Reshaping a nanobody against an HPr family phosphocarrier protein

The surface this nanobody covers is a stretch of helices and neighbouring loops, where charged side chains mix with nonpolar ones. It belongs to an HPr family phosphocarrier protein from Lentisphaerota, and the sequence shown may be one domain of the protein. Every structure and binding outcome here is computed, and none is measured.

Target sequence: MASKTVTIQNPHGIHVRPAMLIVKATQGYSGTITVCRPGETEINLNSALALMALALRLGDTVTVCVNGPDEKQKCNEISELIASKFDFPDT

Starting nanobody, a VHH of 113 residues: DVQLVESGGGLVQPGGSLRLSCAASESISNFFLVAWYRQGPGEQRELVAVIFRSGLTEYADSVKGRFTISRDNAKNMVYLLMSNLRPEDTAVYYCNRINREPWGQGTQVTVSS

Positions are counted straight along each chain, with no antibody numbering scheme. Swaps are always in the nanobody, and each variant is compared with the parent sequence, meaning the best design up to that point. The first parent is the starting nanobody, which cannot be placed on the target with confidence.

1. What does Y59->A do in CDR2? Result: computed binding stays about level. The nanobody lacks a reliable pose with either the tyrosine ring or alanine's small methyl group, so there are no contacts to compare. The parent sequence keeps Y59.

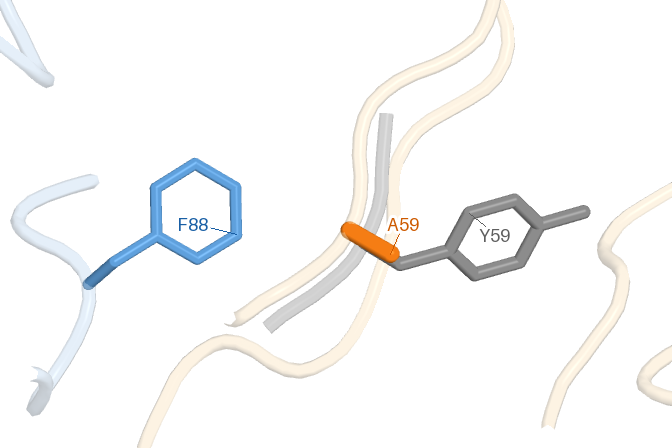
Y59->A near the target's F88, with the old side chain in gray, the new one in orange and target residues in blue. Dashes in these pictures mark polar contacts in a single prediction; some don't hold up in repeat predictions, and the text doesn't count them.

2. How does N99->G in CDR3 fare? Result: the variant outperforms the parent in silico. A credible pose now appears, with G99 just grazing the target's K85. So light a touch hardly explains the gain, but glycine has no side chain and allows unusual backbone angles, which may help the loop settle against the target. N99->G is carried forward.

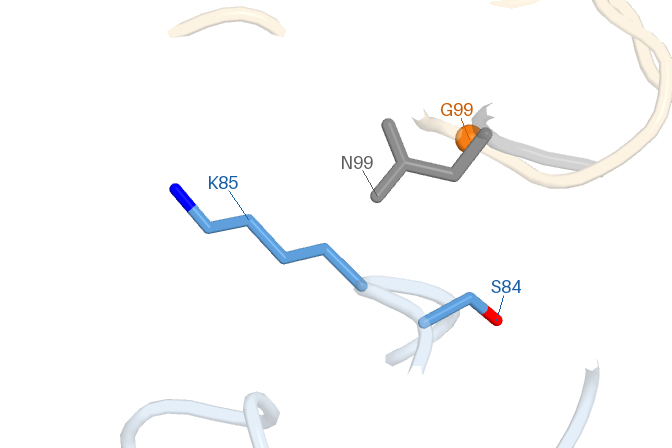
N99->G, shown with the target's S84 and K85.

3. What happens with L33->R in CDR1 and F52->E in CDR2 together? Result: the modelled interaction gets weaker. In the parent, L33 brushes the target's L81 and F52 rests against its L21 and A25, whereas the variant has no dependable pose. Both swaps bring charge to nonpolar spots, a plausible cost, though their effects cannot be separated here. Neither is kept.

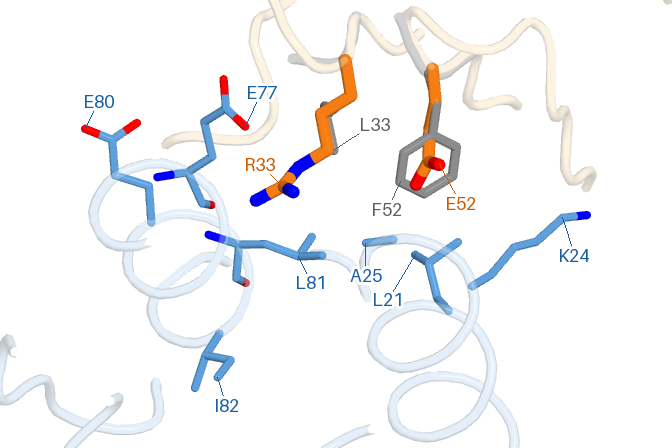
F52->E and L33->R laid onto the parent's pose, with the target's L21, K24, A25, E77, E80, L81 and I82.

4. How does F52->L in CDR2 compare? Result: computed binding is essentially unchanged. Phenylalanine covers the target's L21 and A25, while leucine reaches only A25, and the backbone hydrogen bond from the nanobody's T57 to the target's K24 is lost. A smaller nonpolar side chain seems tolerable despite these losses, but it brings no gain, and F52 stays.

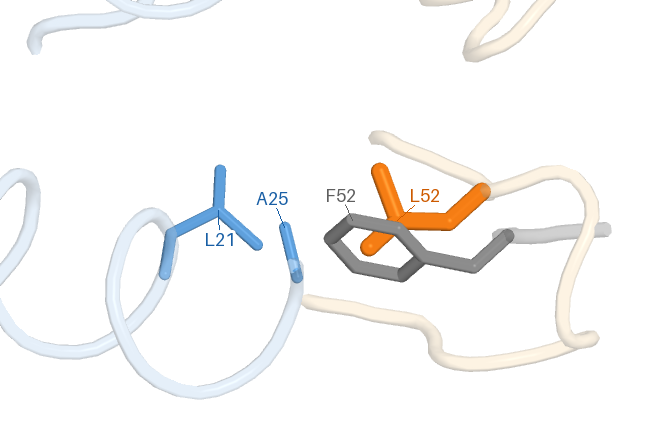
F52->L beside the target's L21 and A25.

5. What comes of pairing F52->P in CDR2 with I98->G in CDR3? Result: the variant underperforms badly in silico. The parent has F52 on the target's L21 and A25, and I98 at the edge of its E80 and S84; the variant cannot be placed reliably. Proline constrains the backbone and glycine loosens it, and both remove nonpolar bulk, so either could be responsible. The parent sequence stands.

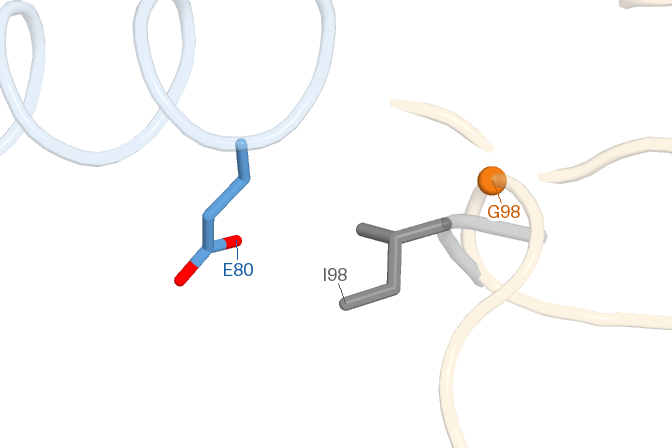
I98->G laid onto the parent's pose, near the target's E80.

6. What about L33->K alone, in CDR1? Result: computed binding goes down sharply. Leucine makes only light contact with the target's L81, yet lysine in its place leaves no trustworthy pose. Together with the arginine in variant 3, this suggests that a long, positively charged side chain sits poorly at this nonpolar spot. L33 is retained.

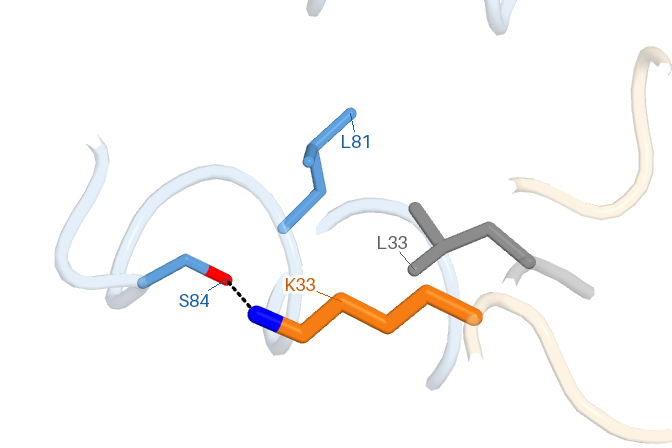
L33->K with the target's L81 and S84.

7. Does L56->I in CDR2 make a difference? Result: the modelled interaction is about as strong as before. Leucine lies against the target's K24, whereas isoleucine, which branches closer to the backbone, only skims K24 and Q27. The nanobody's T57 again loses its backbone hydrogen bond to K24, so that bond appears dispensable in this parent. The swap is not adopted.

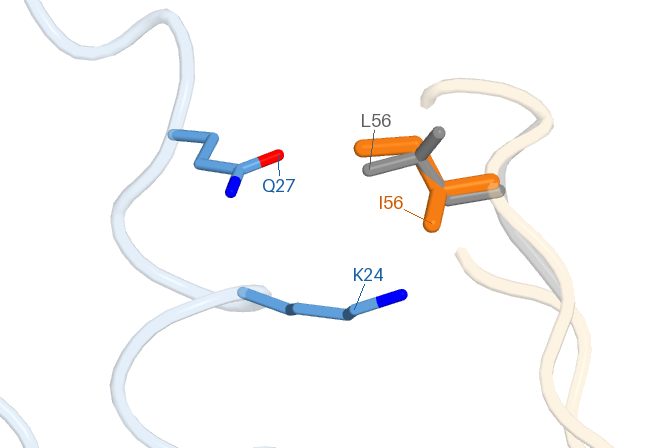
L56->I next to the target's K24 and Q27.

8. How does the design respond to F32->R in CDR1? Result: the modelled interaction gets much weaker. F32 nestles against the target's A25, E77 and I78, and with arginine the pose becomes uncertain. The nearby glutamate might look like a partner for a positive charge, but A25 and I78 are nonpolar, and burying a charge against them probably costs too much. The parent keeps F32.

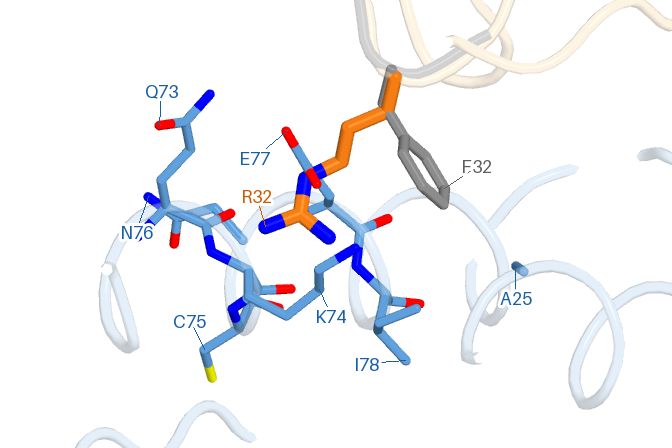
F32->R laid onto the parent's pose, with the target's A25, Q73, K74, C75, N76, E77 and I78.

9. What is the effect of N30->H, also in CDR1? Result: the variant performs about like the parent in silico. Neither asparagine nor histidine makes lasting contact with the target, which fits the lack of change. Belonging to a CDR does not by itself put a residue in the interface. N30 remains.

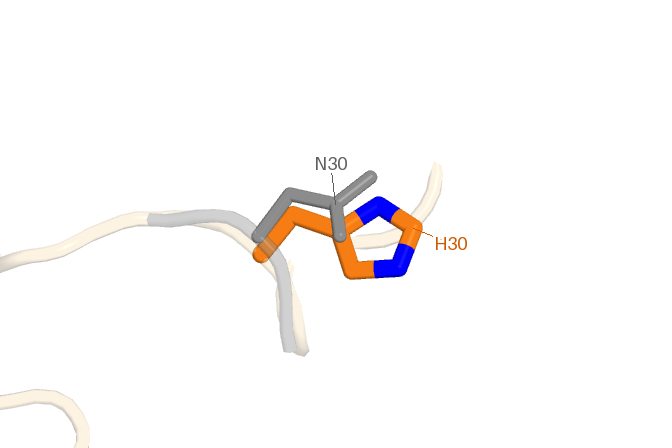
N30->H, with no target residue close enough to be drawn.

10. What if F32->R in CDR1 comes with R53->D in CDR2? Result: computed binding goes down steeply. Besides the F32 contacts with the target's A25, E77 and I78, the parent has R53 forming a salt bridge with E77 while sitting near the like charge of K74. Aspartate could suit K74 but would repel E77, and the variant has no reliable pose. Since F32->R alone already does similar damage, the effect of R53->D is unknown. Both swaps are dropped.

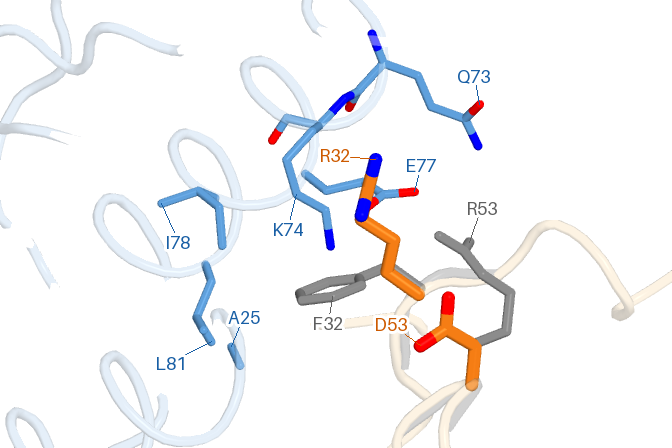
F32->R and R53->D laid onto the parent's pose, with the target's A25, Q73, K74, E77, I78 and L81.

11. Where does F32->L in CDR1 lead? Result: the modelled interaction gets stronger. Leucine holds on to the target's A25 and E77 and trades the contact with I78 for one with L81. It stays nonpolar but is smaller and more flexible than the flat ring, so it may fit this helical surface more comfortably. F32->L joins N99->G in the parent sequence.

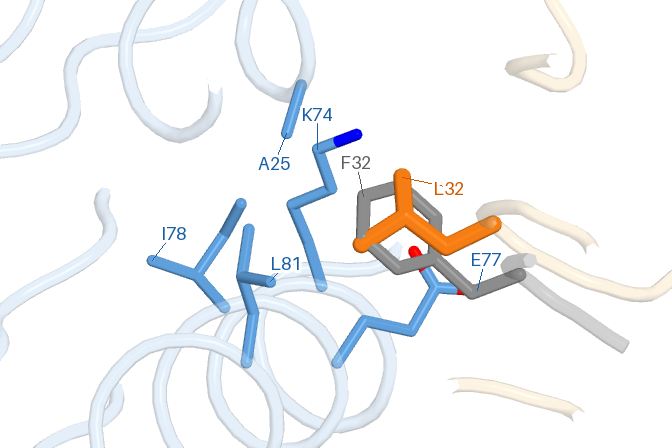
F32->L among the target's A25, K74, E77, I78 and L81.

12. What does E58->F bring to CDR2? Result: the variant underperforms in silico. E58 forms salt bridges with the target's R17 and K24 and lies against L21, K24 and F88. Phenylalanine leans on R17 and L21 but cannot pair with a charge, and the pose shifts. The nanobody's Y37 and W103 gain contact with the target's F88, as does V50 with L21. Meanwhile Y37 loses its hydrogen bond to the backbone of the target's K85, and the nanobody's E46 and L47 leave P89 and F86, respectively. The new nonpolar contacts apparently fail to repay these losses, and E58 stays.

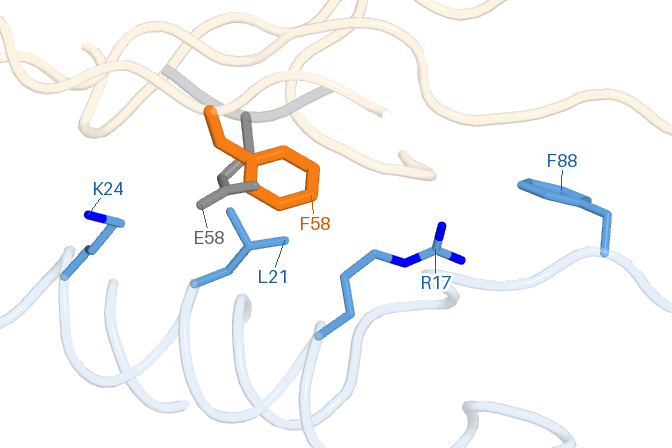
E58->F with the target's R17, L21, K24 and F88.

13. How does L32->W in CDR1 turn out? Result: computed binding goes down by a wide margin. Leucine's fit against the target's A25, E77 and L81 gives way to an uncertain pose. Tryptophan is larger than either leucine or phenylalanine, and the likely explanation is that the site lacks room for it. L32 is kept.

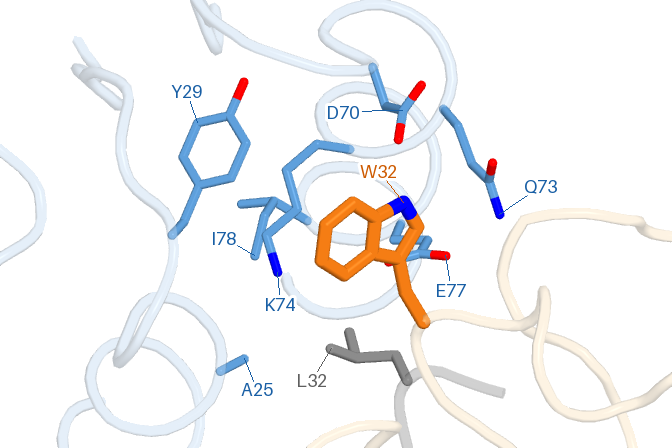
L32->W with the target's A25, Y29, D70, Q73, K74, E77 and I78.

14. What do L56->A and E58->F do together in CDR2? Result: the modelled interaction gets weaker. In this parent L56 touches the target's K24 and Q27, and alanine keeps only K24. F58 again rests on R17 and L21 without the salt bridges. The nanobody's Y37 gains contact with the target's F88 but loses its hydrogen bond to K85, and the E46 and L47 contacts with P89 and F86 disappear. This resembles E58->F alone, so L56->A offers no evident rescue. The parent is unchanged.

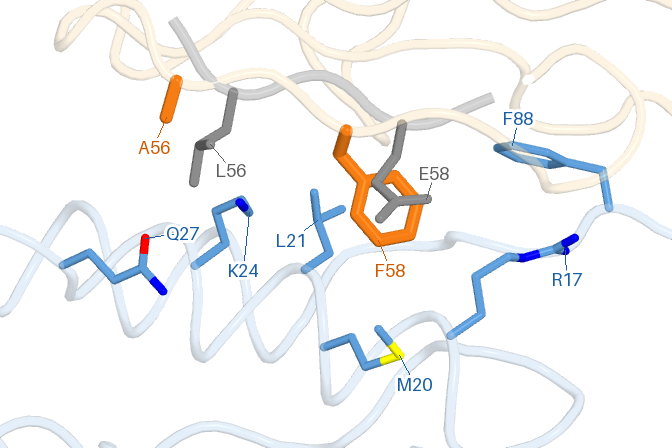
E58->F and L56->A with the target's R17, M20, L21, K24, Q27 and F88.

15. How do V50->D and Y59->F, both in CDR2, compare with the parent? Result: the variant underperforms heavily in silico. V50 lightly touches the target's F88 and Y59 makes a backbone hydrogen bond with its R17, but the variant has no settled pose. Y59->F removes only a hydroxyl, while V50->D puts a charge near a nonpolar ring. That makes aspartate the likelier cause, though the pair cannot prove it. Neither swap goes forward.

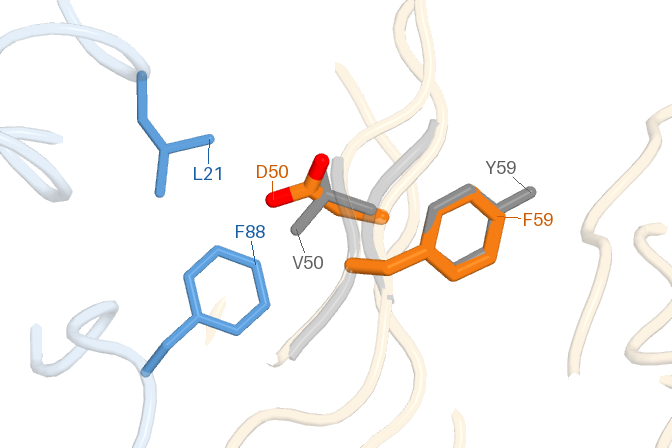
V50->D and Y59->F laid onto the parent's pose, near the target's L21 and F88.

16. What follows from L32->G in CDR1 plus R100->H in CDR3? Result: the modelled interaction gets far weaker. The parent sets L32 against the target's A25, E77 and L81 and has a salt bridge from R100 to E80; the variant cannot be positioned with confidence. Glycine removes the nonpolar side chain, and histidine is shorter than arginine and mostly uncharged at neutral pH. Either loss could matter, and the parent sequence stays as it is.

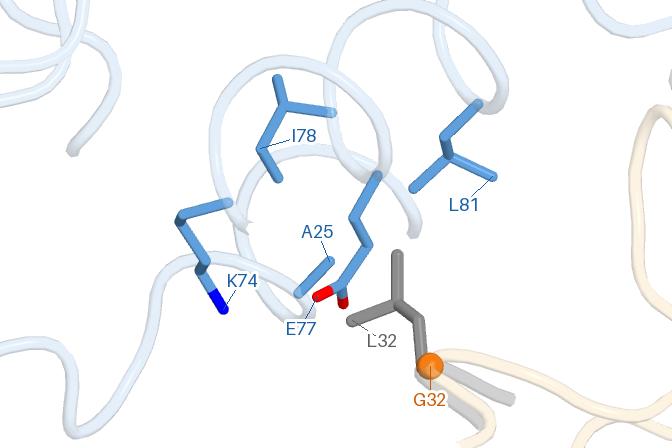
L32->G with the target's A25, K74, E77, I78 and L81.

17. What happens with E58->D in CDR2 and R100->K in CDR3? Result: computed binding goes up substantially. Both swaps preserve charge. D58 keeps the salt bridges to the target's R17 and K24 and the contact with L21, though it no longer touches F88, and K100 keeps the salt bridge to E80. In the framework, Y37 gains a hydrogen bond to the backbone of the target's F86. The nanobody's L47 leaves F86 and D87 to lie against R17 and make a backbone hydrogen bond with it, while E46 leaves P89. The altered side chains may let the nanobody seat itself better, but neither swap can take the credit alone. Both are kept.

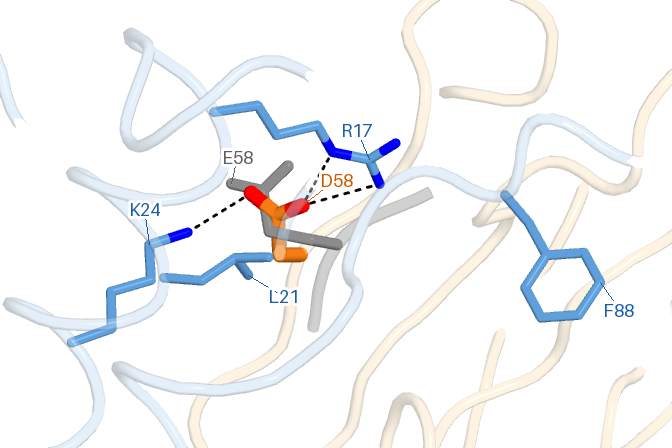
E58->D with the target's R17, L21, K24 and F88.

The best design overall is variant 17, which carries F32->L, E58->D, N99->G and R100->K. It far outperforms the starting nanobody in silico, and its predicted interface is moderately confident.

Final sequence: DVQLVESGGGLVQPGGSLRLSCAASESISNFLLVAWYRQGPGEQRELVAVIFRSGLTDYADSVKGRFTISRDNAKNMVYLLMSNLRPEDTAVYYCNRIGKEPWGQGTQVTVSS

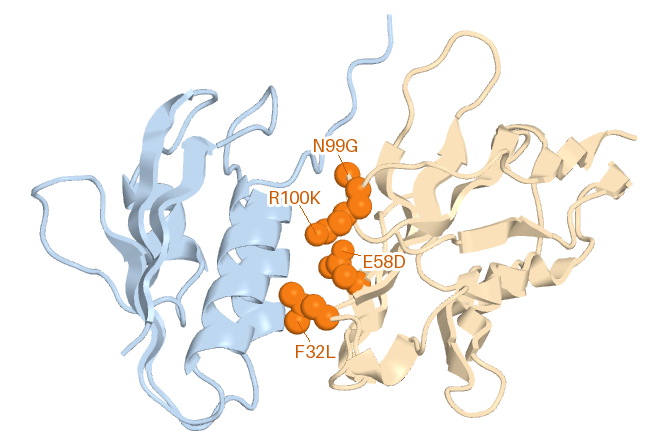
The whole final complex, with the target in pale blue, the nanobody in pale orange and the side chains that differ from the start as orange spheres.

So what does this target want from a binder? The predictions favor nonpolar side chains over its helical patch of L21, A25 and L81. At nanobody position 32, leucine does best, phenylalanine is workable, and arginine and tryptophan do much worse. L33 also meets the target's L81, and lysine is poorly tolerated there. V50 and F52 cover the target's L21, and F52 also reaches K24 and A25, with leucine an adequate substitute when tried. L56, or an isoleucine in its place, sits by the target's K24 and Q27.

Around that patch, the predictions favor complementary charges: an acid at nanobody position 58 for the target's R17 and K24, and a base at position 100 for its E80, with aspartate and lysine the best pairing tried. R53 pairs with the target's E77, although its contribution is never isolated. Glycine is preferred to asparagine at position 99.

The framework also takes part in the modelled interface, with L47 at the target's R17, Y37 at the F86 backbone, R45 and W103 on F88, and Q44 on P89, while I98 from CDR3 rests on F86. The swaps to avoid, as far as the predictions go, are those that put charge on the nonpolar patch, overfill position 32 or trade the acid at position 58 for an aromatic ring.